# A nanobody against an anti-sigma factor antagonist

The target was an anti-sigma factor antagonist from unclassified Spirochaetota, possibly a single domain of that protein.

Target sequence: MVMRMKVSSEKKEKYTLISVKGTLSIENISPFEALLNKTVEEKSHILIDLSELTFIDSSSLGIIVVYFTKSERNERNFALLNVNPDIMQMFRITGLDKRIKIFRDDREAEAALGLGS

Starting nanobody, numbered sequentially along the chain: QVQLVESGGGLVQAGGSLRLSCAASGRTFSIDVLGWFRQAQGKEREFVATIHLSDGKIYYTNSVKGRFTISRDDATNTVYLQMNSLKPEDTAIYYCAAIRLRDDYLTRIYLIKFYWGQGTQVTVSS

Folding the sequences together gives this model.
Amino acid sequence: MVMRMKVSSEKKEKYTLISVKGTLSIENISPFEALLNKTVEEKSHILIDLSELTFIDSSSLGIIVVYFTKSERNERNFALLNVNPDIMQMFRITGLDKRIKIFRDDREAEAALGLGS
Amino acid sequence: QVQLVESGGGLVQAGGSLRLSCAASGRTFSIDVLGWFRQAQGKEREFVATIHLSDGKIYYTNSVKGRFTISRDDATNTVYLQMNSLKPEDTAIYYCAAIRLRDDYLTRIYLIKFYWGQGTQVTVSS
């Protein structure tokens, strides 16, 4: 069964906001990966809104790490927003919460990263 | 490669106890996290309990706190899950997991890799 997922992006003045809804798994990740790749190739700062993400598998975590690494190489911010407690547990148990910045919302991230208008 | 062998599953009445064990072997020197996940029929595989090997931090999913205890034997790379006060909703295949986090600061590559055992069935009857 193909898991339902929607991804979108919005270009802001100083960063690109990517929003993910539903579930992320190896079966449905291609549109998210394509958008990440495009945004990283544009050398944009990236904030990813996970407020409507309900599940993430281990393979999808690996993809996030790949694009986080590429953003760091470009000296660009890569951060996550609105991570609910169940999803946050996956970042904590893997230790990724110590590497990838996670903010409550876009305003907190903008203030902390200097990405506000 | 890392090999993970689970044991200790079985059938138990509600309120009972089981102890799972998992021996990690192979290229284990770079494993950062050992622990347990479970998958009930028709559901996604979920985190149960983990130990971070560098600092000993332990995490439990909320539904098992106070009932399950994770521990390890440092000398043998063996991790245990003591499961007390078992409930029918704990019925699942329990998987040992090892997680490798690699940070190659020279190339600035960060990698995460999950290793899984074959699983051991735990069935809790009411």

All structures and binding outcomes described here were computed, and none was measured.

## The binder's CDR loops

The first design made the swap D32->N in the binder's CDR1 and was predicted to come out ahead of the starting nanobody. Neither side chain kept a lasting contact with the target. The change appeared in CDR3, where binder L101 gained contacts with target G95, L96 and R99. Removing a negative charge may have let the loops settle differently, although no contact at position 32 explained the gain. N32 was carried forward.

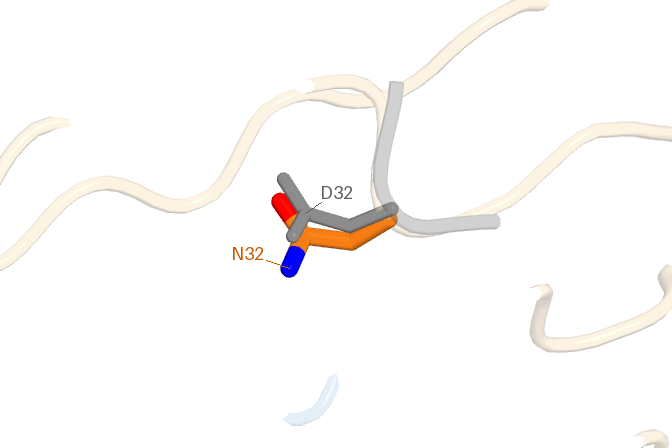
The D32->N swap, with the old side chain gray and the new one orange; target residues, blue in these close-ups, are too distant to be drawn here. In every panel, a dashed line is a polar contact in that particular model; the text counts only contacts that most of the models share.

With Y110->L in CDR3, predicted binding outperformed that of the best design so far. Y110 had rested against target F68, T69 and E72. Leucine kept the F68 contact and the backbone hydrogen bond to T69, while its side chain met V65 and R99. Binder I109 also came to lie against T69, although L101 lost target R99 and R108 lost its hydrogen bond to the backbone of target E72. A flexible aliphatic side chain probably suited the nonpolar surface at V65 and F68 better than a rigid phenol ring did. L110 was retained.

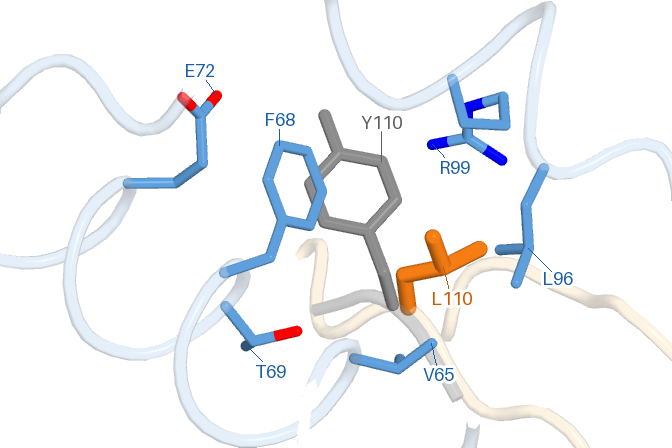
The Y110->L swap beside target V65, F68, T69, E72, L96 and R99.

Carrying L34->M in CDR1 and K57->T in CDR2, the binder formed a modelled interaction that roughly matched that of the best design so far. Neither leucine nor methionine at 34 engaged the target. Binder K57 had sat near the similarly charged target K98, and threonine removed that pairing without forming a contact of its own. Any relief from repulsion brought no net benefit in this combination, and neither swap was kept.

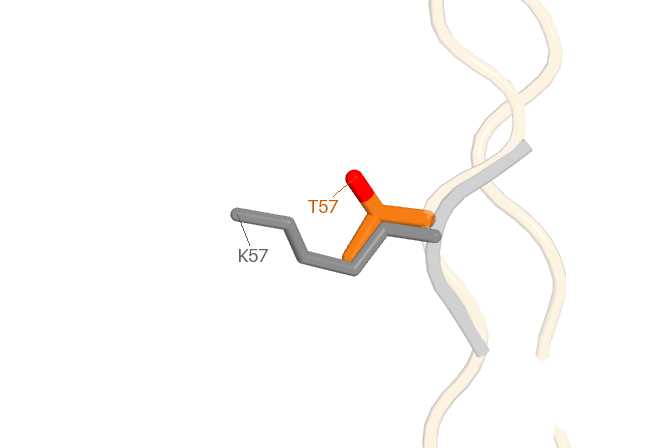
The K57->T swap, with no target residue near enough to be drawn.

## Around target I93 and T94

The swap L101->H in CDR3 was expected to make binding weaker. Leucine had covered target G95 and L96, whereas histidine touched T94 and G95, and the whole binder shifted. Binder V33 reached target I93, and T50 and Y59 engaged Q89, but F47, H52 and Y59 all lost their hold on I93. The polar ring was probably a poor substitute for leucine against L96, with consequences that spread across the interface. L101 stayed.

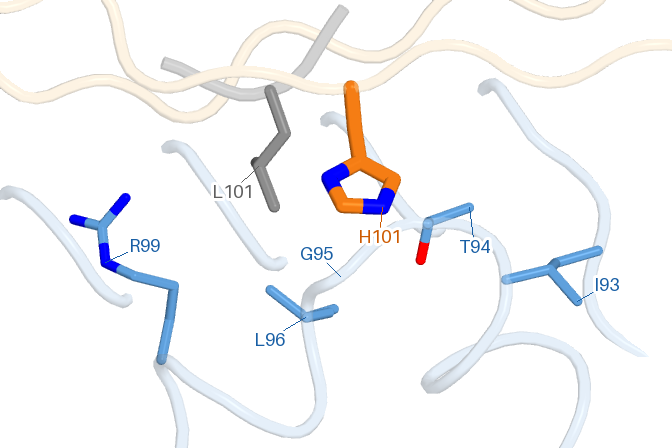
The L101->H swap near target I93, T94, G95, L96 and R99.

With T50->Y in CDR2, the predicted grip on the target loosened greatly. Tyrosine touched target I93 just as threonine had, but binder Y59 lost its own contact with that residue. Since F47, T50, H52 and Y59 all gathered around I93, a large ring at 50 may have crowded its neighbours. The swap was discarded.

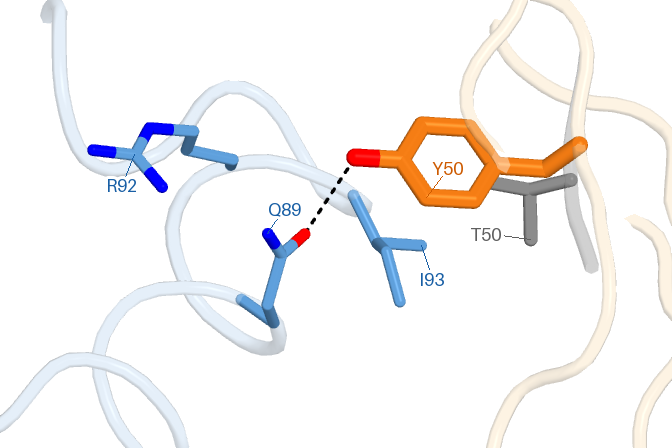
The T50->Y swap near target Q89, R92 and I93.

The binder with I112->V in CDR3 was a predicted hit comparable to the best design so far. Valine, one carbon smaller, reached the same target residues, V65, T94 and L96. Binder L110 added a contact with L96 and D103 settled against R99, while I109 drew away from T69. The site apparently tolerated a slightly smaller hydrophobic group, but without a gain, I112 remained.

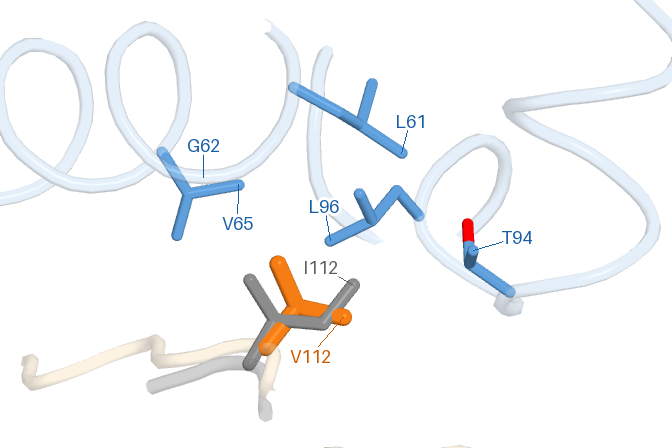
The I112->V swap among target L61, G62, V65, T94 and L96.

If tested, the design with I99->N in CDR3 would be expected to fall far behind the best design so far. Both side chains only grazed target I93 and T94. The variant even gained a hydrogen bond from binder N32 to the backbone of T94 and a salt bridge from binder D55 to target K98, so the contacts did not account for the decline. Isoleucine may have supported the shape of CDR3 or sheltered nonpolar surface in a way an amide could not. I99 was kept.

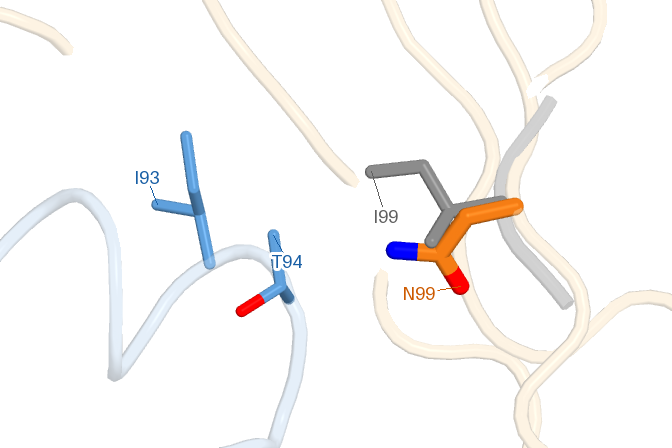
The I99->N swap beside target I93 and T94.

## The face around target V65 and the neighbouring loop

With I109->V and L110->M together in CDR3, computed binding paralleled that of the best design so far. Isoleucine at 109 had leaned on target T69, while valine only brushed T69 and R73. Methionine preserved the contacts of L110, including the backbone hydrogen bond, and extended to target L96 and I100. Binder R108 gained target R73, and L101 lost G95. Position 110 thus seemed to accept another flexible hydrophobic residue, but the longer reach gave this pair no advantage, and it was set aside.

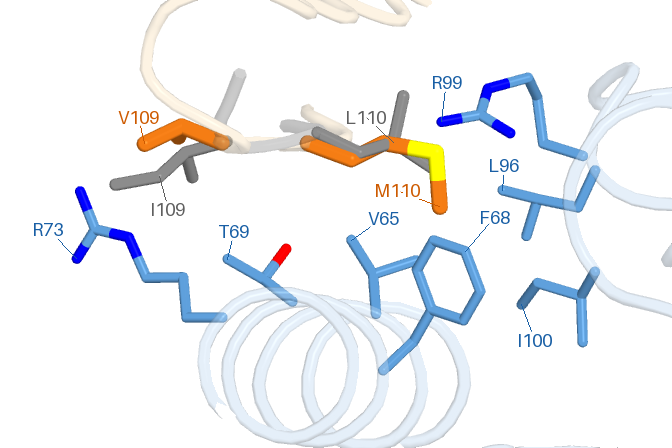
The L110->M and I109->V swaps near target V65, F68, T69, R73, L96, R99 and I100.

Carrying L110->G, the binder formed a predicted interaction weaker than that of the best design so far. The backbone hydrogen bond to target T69 survived, but the side-chain contacts with V65, F68 and R99 vanished. Binder I109 moved from T69 to V66 and K70, and L101 lost G95. Glycine leaves nonpolar surface uncovered and makes a loop more flexible, either of which could have contributed. The hydrogen bond alone appeared insufficient, and leucine stayed.

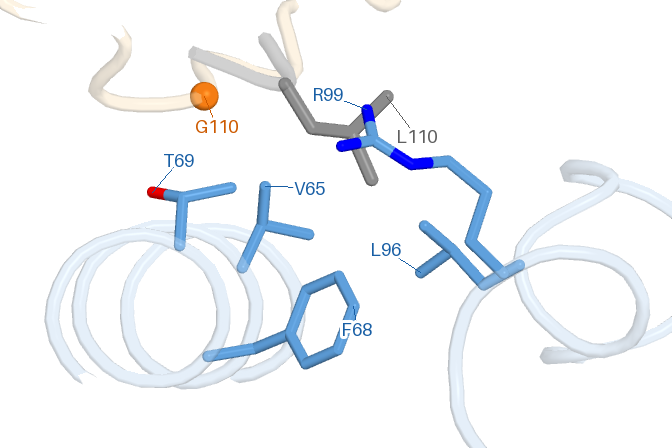
The L110->G swap facing target V65, F68, T69, L96 and R99.

Combining Y59->V in CDR2 with L101->F in CDR3 was expected to make binding much weaker. Y59 had lain against target R92 and I93, and L101 against G95 and L96. The variant could not be placed reliably on the target, so its new contacts were unknown. Valine may have been too short at one site, or phenylalanine too bulky at the other, but the effects could not be separated. Both swaps were dropped.

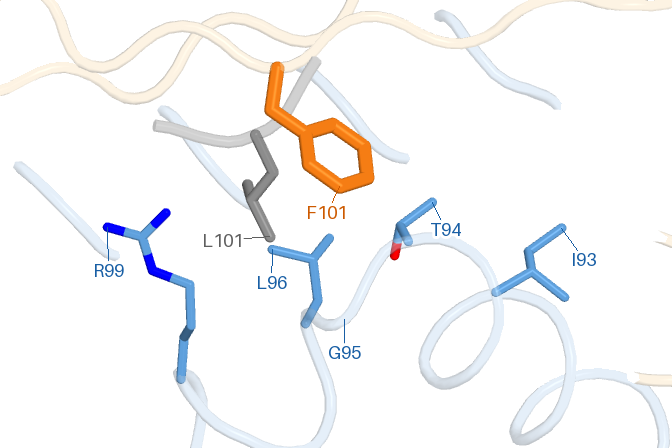
The L101->F swap with target I93, T94, G95, L96 and R99.

When L110->G was paired with I112->V, the modelled grip loosened sharply. Glycine again kept only its backbone hydrogen bond to target T69, with the same changes at binder I109 and L101 as before. This time V112 touched only V65, having lost T94 and L96. Valine had been tolerated beside L110, yet the pair fared worse than glycine alone. This suggested that positions 110 and 112 supported each other on a shared hydrophobic surface. The pair was not carried forward.

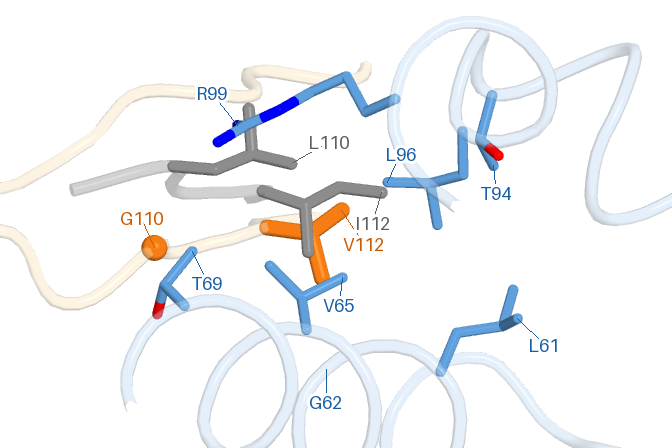
The L110->G and I112->V swaps near target L61, G62, V65, T69, T94, L96 and R99.

The binder with I112->T was predicted to be a far weaker hit than the best design so far. Isoleucine had contacted target V65, T94 and L96, whereas no dependable binding arrangement emerged with threonine. The earlier valine design offered a useful comparison, because threonine has nearly the same shape, with a hydroxyl in place of a methyl group. The likely problem was therefore polarity, as burying a hydroxyl without a hydrogen-bonding partner is costly. The swap was rejected.

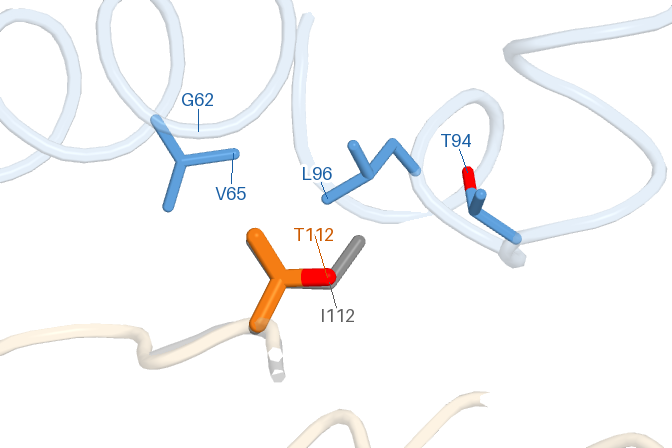
The I112->T swap with target G62, V65, T94 and L96.

A design with I109->V and I112->L was predicted to come out ahead of the best design so far. V109 maintained the contact with target T69. L112 kept V65 and T94 and exchanged L96 for L61. Binder D103 also settled against target R99, and R108 recovered its hydrogen bond to the backbone of E72. Leucine branches farther from the backbone than isoleucine, which may have improved the fit, but neither swap was tried alone, so the credit belonged to the pair. Both were carried forward.

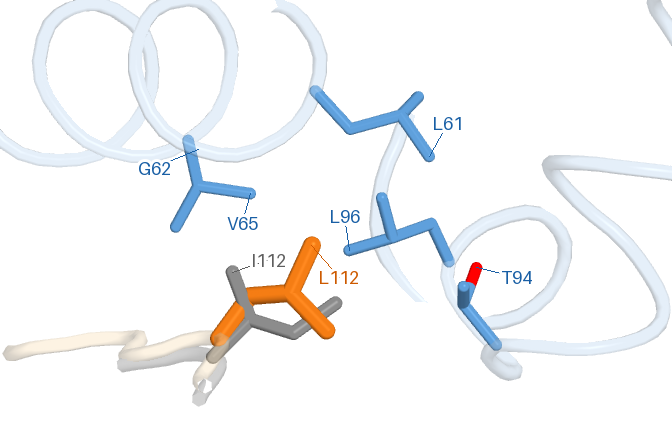
The I112->L swap among target L61, G62, V65, T94 and L96.

## Beside target R92, S58 and R73

With Y59->R in CDR2 and I99->R in CDR3, predicted binding fell far short of that of the best design so far. In that design, Y59 contacted target R92 and I93, and I99 touched T94. The variant had no trustworthy position on the target. Arginine at 59 could have repelled R92, while arginine at 99 put a charge where even asparagine had fared poorly. Either could have been responsible, and neither was kept.

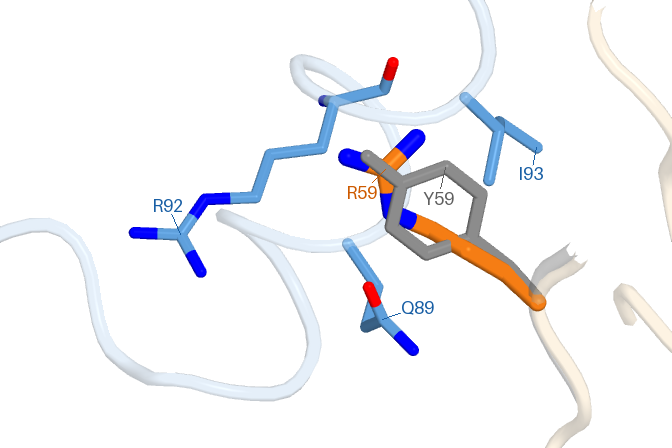
The Y59->R swap near target Q89, R92 and I93, with the variant overlaid on the earlier design's pose.

Carrying F114->I in CDR3, the binder formed a much weaker computed interaction than the best design so far. Phenylalanine had spanned target S58 and T94, but isoleucine reached only S58. Binder D103 also lost its close packing against target R99, and R108 its hydrogen bond to E72. Since both side chains are hydrophobic, the length and flat surface of the ring probably mattered. F114 remained.

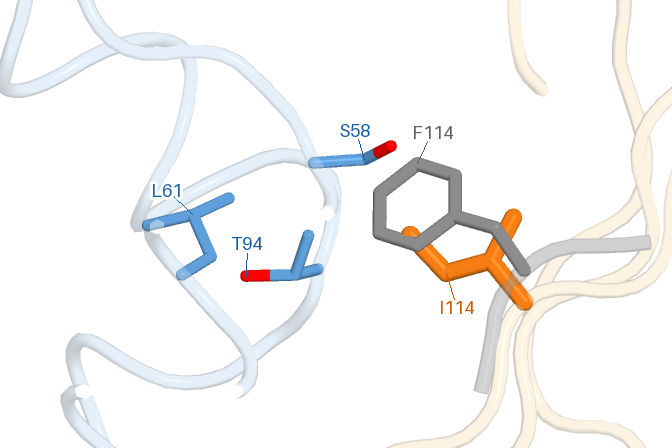
The F114->I swap near target S58, L61 and T94.

The swap T107->H in CDR3 was expected to make binding neither appreciably stronger nor weaker. The backbone of T107 had formed a hydrogen bond with target R73, whereas H107 made no persistent contact. The same D103 and R108 contacts disappeared as with F114->I, here at little apparent cost. These peripheral interactions therefore seemed dispensable, which pointed to the missing ring as the cause of the previous decline. T107 was left in place.

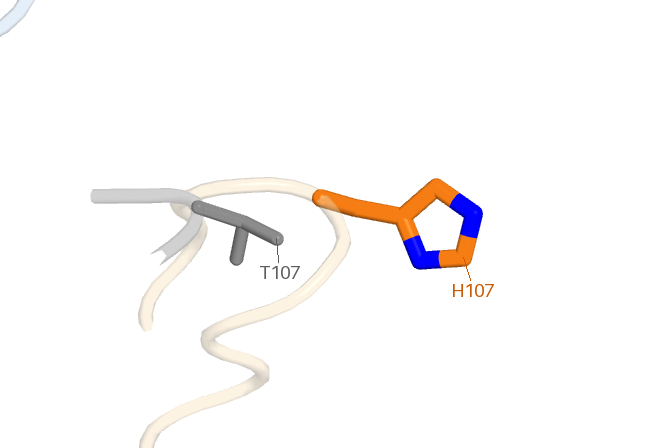
The T107->H swap, with no target residue close enough to be shown.

## The whole interface

The best design overall combined D32->N, I109->V, Y110->L and I112->L. It was predicted to bind far better than the starting nanobody, and its interface was modelled with confidence.

Final sequence: QVQLVESGGGLVQAGGSLRLSCAASGRTFSINVLGWFRQAQGKEREFVATIHLSDGKIYYTNSVKGRFTISRDDATNTVYLQMNSLKPEDTAIYYCAAIRLRDDYLTRVLLLKFYWGQGTQVTVSS

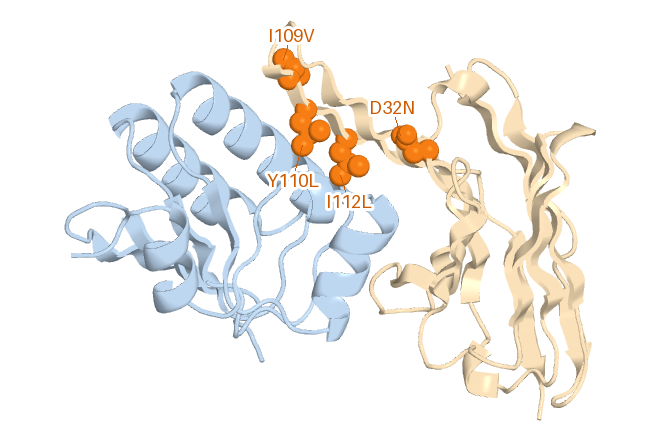
The final complex, with the target pale blue, the binder pale orange and the side chains that differ from the start as orange spheres.

The predictions favored a binder that covered the target's nonpolar surface with well-fitted side chains. Against target L61, V65, F68 and T94, they favored aliphatic residues at binder 110 and 112, with leucine at both in the best design, and the aromatic F114 between target S58 and T94. Along target T94 to L96, they favored hydrophobic I99 and L101. Around target I93, they favored the small T50 among F47, H52 and Y59. Neutral N32 was preferred to aspartate, although it lay outside the direct contacts.

The predictions disfavored polar side chains at 99, 101 and 112, a bulky ring at 50, loss of the ring at 114, and glycine at 110, especially with valine at 112. Both designs that replaced Y59 also fared poorly, though each carried another swap. Peripheral hydrogen bonds and additional contacts were unreliable guides, and the fit of the hydrophobic side chains appeared to matter more.